Fitting a minibinder to an Algoriphagus DUF4221 family protein

An exposed strand edge poses a double chemical problem: its backbone needs hydrogen-bond partners, while the greasy side chains around it need shelter from water. The target here, a DUF4221 family protein from Algoriphagus (possibly just one domain), presents such an edge to a 74-residue minibinder. All structures and binding effects described are model predictions, and experiments might show otherwise.

Target sequence: MKKLSALFLISFIFSCAEKEENTSSNILESLTYSVDTVMVDPGDQIINLGHGARFSTVSLDGQKYYYYDYNKTAINEIDLVTLELTDIHQFSKEGPNSIGFNPPTIQPLSNDRFLFVSSSINVGTYFKTGAKEKV

Starting binder: DYDYYEYLFLIIIAKDKNGGKLIIIIDPQGFGNVYLEKDSFTKKDLEKIKSVLSSLDNKFLDKVLDEVIEHYLS

The two are predicted to dock like this:
Amino acid sequence: MKKLSALFLISFIFSCAEKEENTSSNILESLTYSVDTVMVDPGDQIINLGHGARFSTVSLDGQKYYYYDYNKTAINEIDLVTLELTDIHQFSKEGPNSIGFNPPTIQPLSNDRFLFVSSSINVGTYFKTGAKEKV
Amino acid sequence: DYDYYEYLFLIIIAKDKNGGKLIIIIDPQGFGNVYLEKDSFTKKDLEKIKSVLSSLDNKFLDKVLDEVIEHYLS
Repeated sequence: MKKLSALFLISFIFSCAEKEENTSSNILESLTYSVDTVMVDPGDQIINLGHGARFSTVSLDGQKYYYYDYNKTAINEIDLVTLELTDIHQFSKEGPNSIGFNPPTIQPLSNDRFLFVSSSINVGTYFKTGAKEKV
Repeated sequence: DYDYYEYLFLIIIAKDKNGGKLIIIIDPQGFGNVYLEKDSFTKKDLEKIKSVLSSLDNKFLDKVLDEVIEHYLS
């Protein structure tokens, strides 16, 4: 299914041009930043941070922070604009939609799906509803 | 006034001239997570951010920033 000839030549030429990275305009004054310390408000929930950021990730669009709570088997969703807990996505350690007992590495695939990986083994793709996506 | 440390996150959001985002989150146990928007921030931008943030005297943040700079070059 691959076409190699024409696209390969174009890619080769642009590859050389894209290798040079020397823009001095980025140095002068264009950066802004903020440093915030945030106490996450759990509301009426108890949040257990378990193994920390190892089991957390930022959404693909940079708007949400997801971190896993092992005791609840749930992913907490923090809005990075408001810095508030906005949702809790529940999963299971048992049954047909189990994510297993080991805390997973979380990779967001879209706004409604996660890929879970445990010890470099793909556990599966899950919807935010907790349902395992069928292959 | 309970265990304040358990819920305290350090969140750093930086934007380059085009609005591209770098987000660094340090959890209460000192582990970091990083989001860097594709085709944003030069190596010099990242080194400037590291220099400015070094005044926070946070060794986990320093390690996270070193890893971002090294990974961006690859």

The binder's first strand pairs with the target between T32 and V40. Its second and third strands cover the surface around target V58, Y65 and L80, and its helix meets target L31 and Y33. Substitutions are always in the binder. Each mutant is built on and compared with the baseline, the best design so far.

Q: What does Q29L+Y35R do?

A: Predicted binding is weaker, so the baseline stays. Binder Y35, on the third strand, rested against target V58 and G62 and hydrogen-bonded to the L60 backbone, while loop residue Q29 only grazed target G50. Losing the ring may matter, but the mutant has no reliable pose to check.

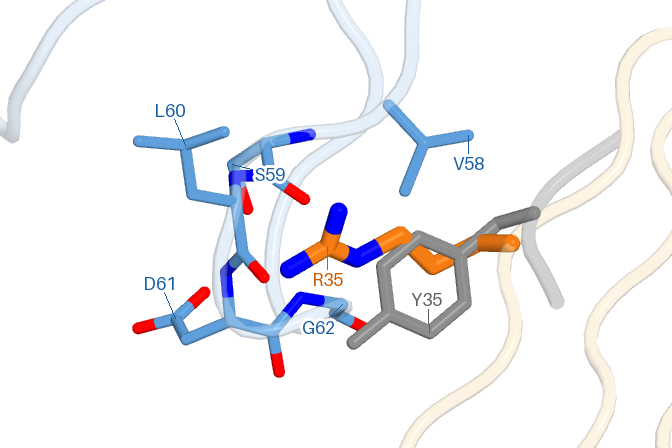
Y35R, overlaid on the earlier pose near target V58 to G62, with the old side chain gray, the new one orange and target residues blue. Only one of the repeated predictions is pictured each time, with dashes for its possible hydrogen bonds; only those that persist from model to model count as bonds in the text.

Q: How does I11V+D16T compare?

A: It ranks about level and is not adopted. The smaller V11 keeps the first strand's backbone bond to target D36 but touches L83 instead of V38, and loop position 16 remains peripheral. As the pose shifts, binder K21 gains a bond to the target D61 backbone and binder A14 leaves target Y33, changes that may offset each other.

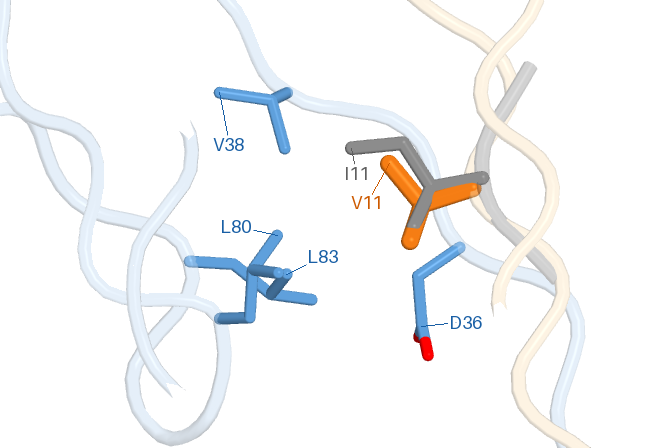
I11V beside target D36, V38, L80 and L83.

Q: What comes of L10A+K21H+K48R?

A: The mutant is inferior by the score and is dropped. Binder L10 on the first strand, K21 in a loop and K48 in the helix all had only faint target contacts. With no dependable new pose, the contacts leave the loss unexplained.

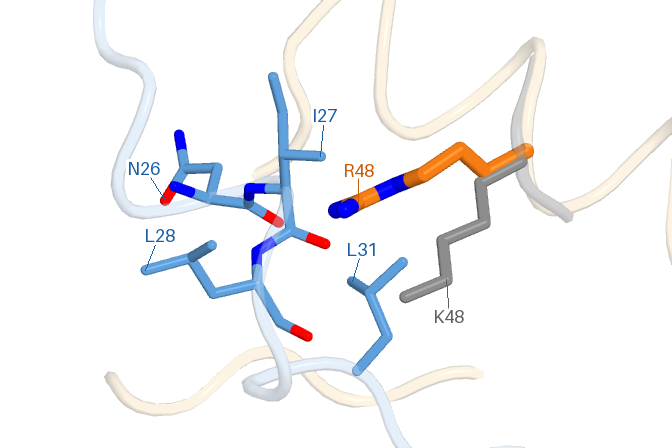
K48R, overlaid on the earlier pose near target N26, I27, L28 and L31.

Q: What about D3Y+I13K?

A: The pair is predicted to boost binding and becomes the baseline. Binder D3 had no lasting contact, whereas Y3 lies against target N48 and N71 and hydrogen-bonds to N71. Binder K13 keeps the strand pairing with target S34 and adds a bond to the L80 backbone. Both new side chains can donate hydrogen bonds at a distance, so either may contribute.

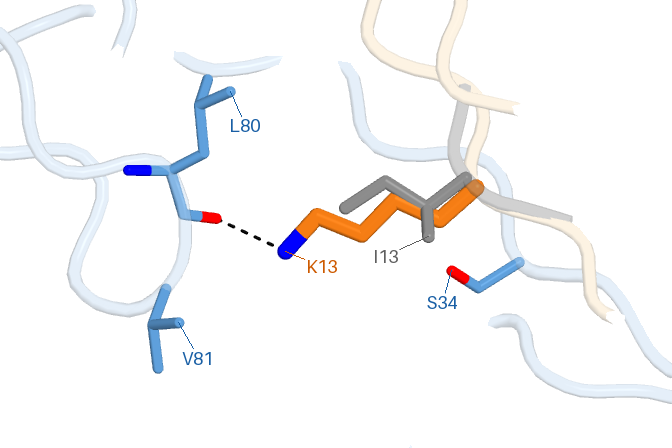
I13K with target S34, L80 and V81.

Q: How does L10A+D16P fare?

A: It ranks worse, has no trustworthy pose and is set aside. Neither the strand leucine nor the loop aspartate did more than brush the target. Both L10A mutants lose ground, hinting that the leucine supports the binder's own fold, though it is never changed alone.

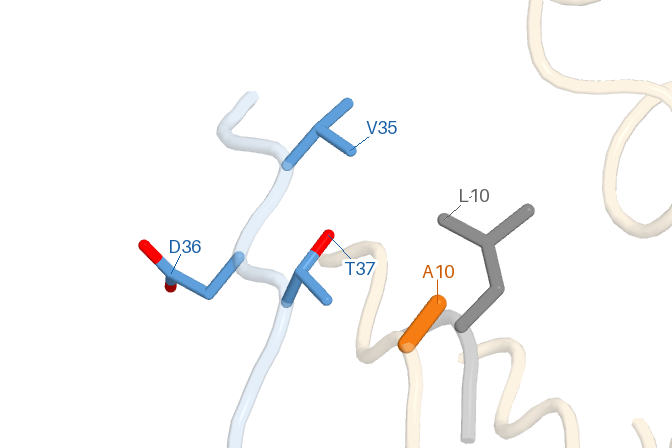
L10A opposite target V35, D36 and T37.

Q: What follows from L8K+Y35Q?

A: The modelled interaction gets stronger, and both substitutions are kept. Binder K8 lies across target T37 and M39 as leucine did, plausibly using its hydrocarbon stem. Binder Q35 gives up tyrosine's broad coverage and its bond to target L60, but its amide bonds to the backbone of target V58 and S59, a good match for an exposed main chain. Nearby, binder E6 picks up target M39 and binder Y5 moves from target I46 to L49.

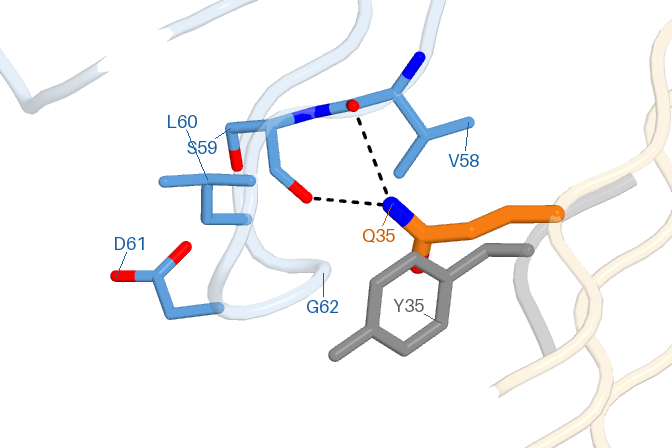
Y35Q alongside target V58 to G62.

Q: What is the effect of Y7I+Q29Y+L56I?

A: Predicted binding is much weaker, and the baseline holds. On the first strand, I7 still pairs with target V40 but loses tyrosine's contact with P42 and its bond to the I47 backbone. Binder Y29 touches target L49 without the backbone bond Q29 had formed, while helix position 56 stays on target V35. Binder Q35 also loses its bond to target V58, so the cost may be shared.

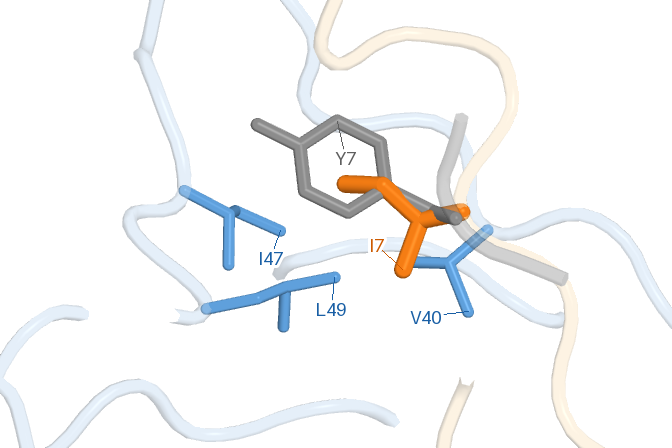
Y7I near target V40, I47 and L49, with the old binder overlaid on the new pose.

Q: And E6P+Y7F?

A: This ranks far worse and is discarded, with no reliable pose. Binder E6 had covered target M39. Proline restricts the backbone just before the pairing strand, and phenylalanine lacks the hydroxyl for bonding to target I47, but their effects cannot be separated.

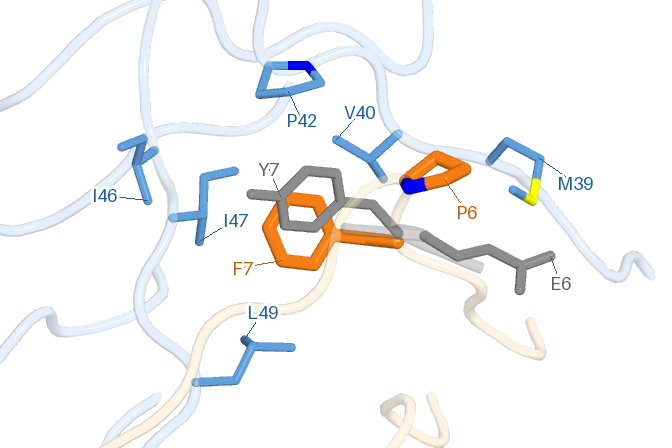
E6P and Y7F near target M39, V40, P42, I46, I47 and L49.

Q: Where does K8V+I25Q land?

A: It is far inferior by the score and is not retained. The model cannot place it with confidence. Valine may be too short to span target T37 and M39, and glutamine puts a polar amide on the second strand where isoleucine met target Y65 and L80.

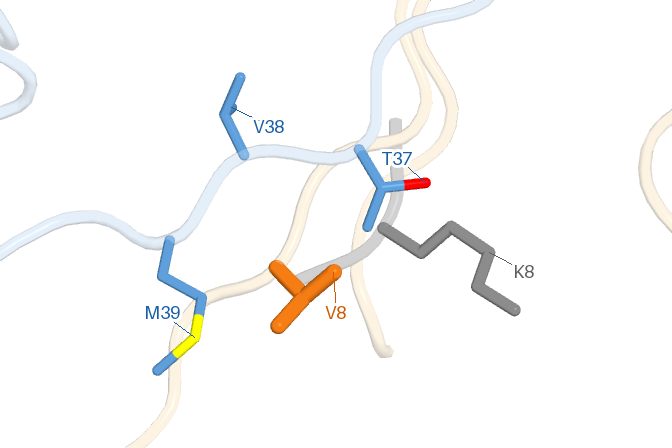
K8V facing target T37, V38 and M39.

Q: What happens with I23Y+L53Y?

A: The modelled interaction gets weaker, leaving the baseline in place. On the second strand, Y23 adds target V58 to its G62 contact, but in the helix Y53 trades target Y33 for F12. The pose shifts, and binder F31, N33 and L56 lose contacts with target A53, Y65 and V35, respectively. The larger rings may fit poorly.

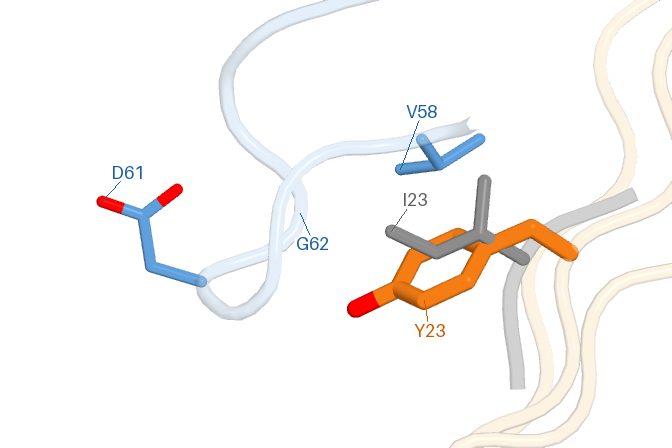
I23Y beside target V58, D61 and G62.

Q: How does E6Q+L53I perform?

A: It is predicted to diminish binding and is passed over. Binder Q6 leaves target M39 and only skims L49, while I53 no longer holds target Y33. Both replacements tried for binder L53 lose that ring, suggesting that leucine's shape suits the spot.

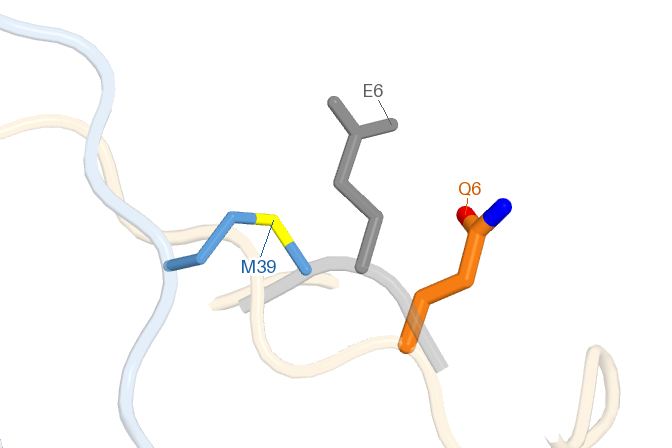
E6Q next to target M39.

Q: What does K8T do alone?

A: Predicted binding is weaker, so lysine stays. Threonine makes only glancing contact with target T37, V38 and M39, and binder Y5 loses target L49. Since leucine and lysine both cover T37 and M39, reach probably matters more than charge, which also fits the valine mutant.

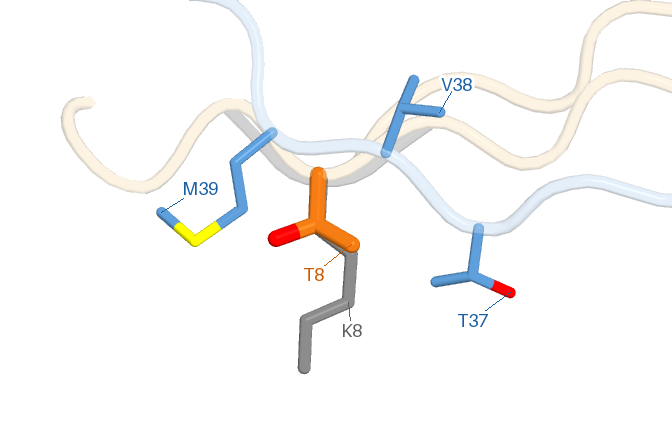
K8T opposite target T37, V38 and M39.

Q: What results from F9M+I12D+I25V?

A: The mutant ranks much worse and is dropped, lacking a credible pose. Binder F9 sat against target V40 and Y65, I12 against target V35, and I25 against target Y65 and L80. Removing the ring or placing a charge beside V35 could be costly, but no substitution is singled out.

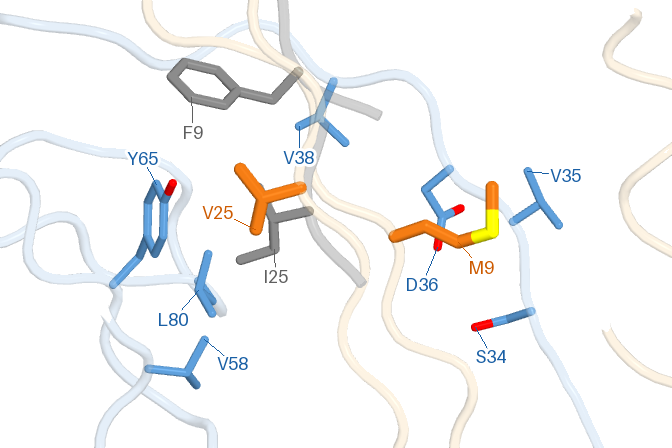
F9M and I25V, overlaid on the earlier pose near target V38, V58, Y65 and L80.

Q: What about Y7E+A14T?

A: The modelled interaction gets far weaker, so neither is kept. Glutamate would bring charge among the nonpolar target residues V40, P42, I47 and L49, and threonine adds bulk where binder A14 met target Y33. Without a dependable pose, both explanations are tentative.

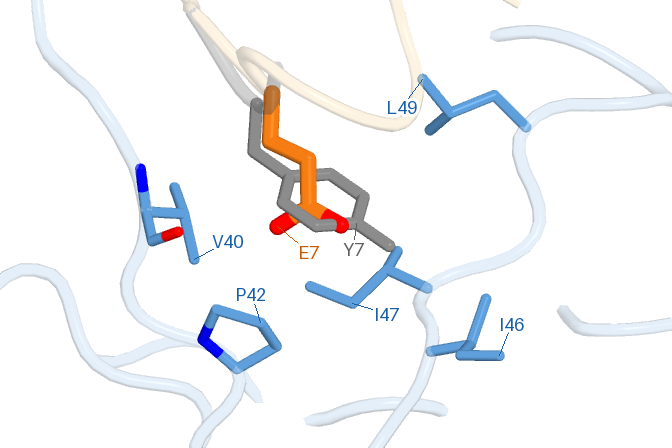
Y7E near target V40, P42, I46, I47 and L49.

Q: How does I49L fare by itself?

A: It is superior by the score and joins the baseline. In the binder's helix, I49 only brushed target L31, whereas leucine settles against target Y33. Moving the branch farther from the backbone apparently lets it reach the ring, and leucine generally suits helices too.

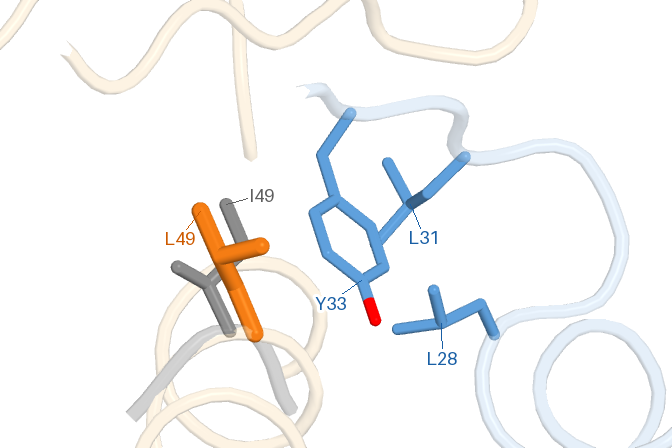
I49L with target L28, L31 and Y33.

Q: What does Y7L+K17R+I25V do?

A: Predicted binding is stronger, and all three are carried forward. Binder L7 keeps target V40 and P42 but releases I47 and L49, so tyrosine's hydrogen bond is dispensable here. Binder R17 extends the backbone pairing to target S30, and V25 trades target Y65 for V58 while keeping L80. The pose shifts, bringing binder F9 onto target I78 and L80 and binder I11 onto L80. This nonpolar packing may outweigh the bonds lost from binder D27 and N33.

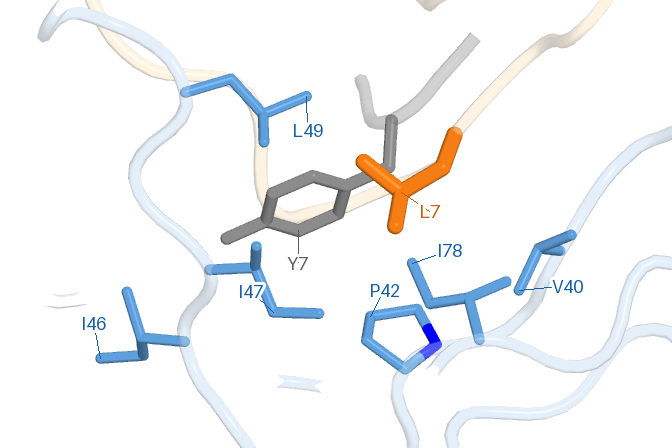
Y7L near target V40, P42, I46, I47, L49 and I78.

Q: What comes of D27Q+V34A?

A: It ranks far worse and is not adopted. On the second strand, Q27 keeps aspartate's bond to target Y65 and adds one to S56, but on the third, A34 loses valine's contact with target L7. The pose moves, and binder F9 and I11 both leave target L80. The extra bond apparently cannot compensate for lost packing.

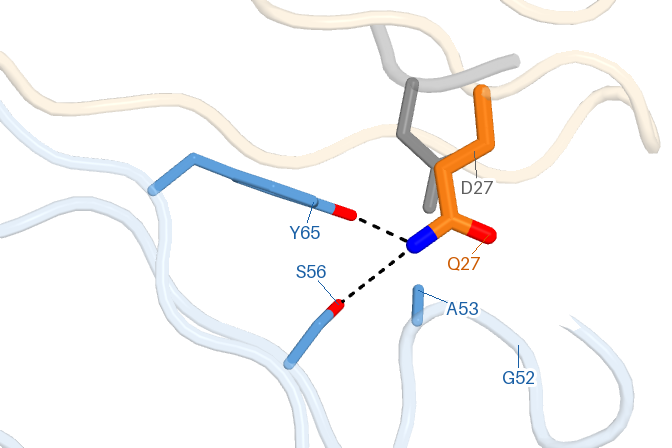
D27Q with target G52, A53, S56 and Y65.

The best design overall carries D3Y+Y7L+L8K+I13K+K17R+I25V+Y35Q+I49L. It ranks far better than the start, and its interface is predicted with confidence.

Final binder: DYYYYELKFLIIKAKDRNGGKLIIVIDPQGFGNVQLEKDSFTKKDLEKLKSVLSSLDNKFLDKVLDEVIEHYLS

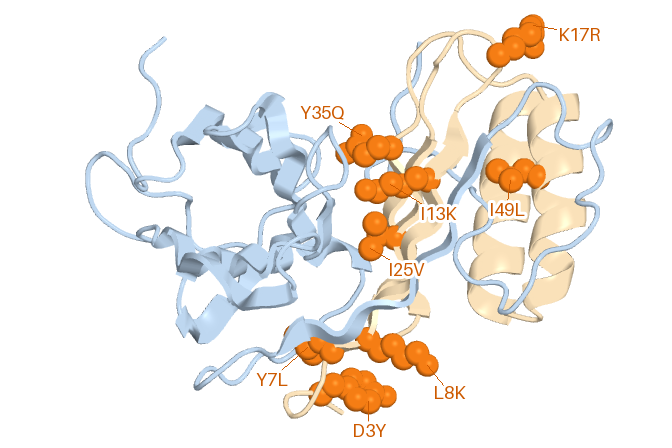
The final complex, with the target pale blue, the binder pale orange and side chains that differ from the start as orange spheres.

The predictions favor an extended backbone pairing, with binder positions 7, 9, 11, 13, 15 and 17 running along target V40 to S30. Nonpolar side chains support it: leucine or tyrosine at binder 7 against target V40 and P42, F9, I11 and V25 around target L80, and I12 on target V35. Binder position 8 wants enough length to cover target T37 and M39, and leucine at binder 49 reaches target Y33. Polar groups fit where they have partners, with binder D27, Q29, N33 and Q35 bonding to target Y65, L49, S56 and V58, respectively.

The predictions argue against short, branched side chains at binder 8. More tentatively, since these changes came in combinations, they disfavor acids at binder 7 or 12, glutamine at 25, proline at 6 or 16, alanine at 10 or 34, and replacing F9 or L53.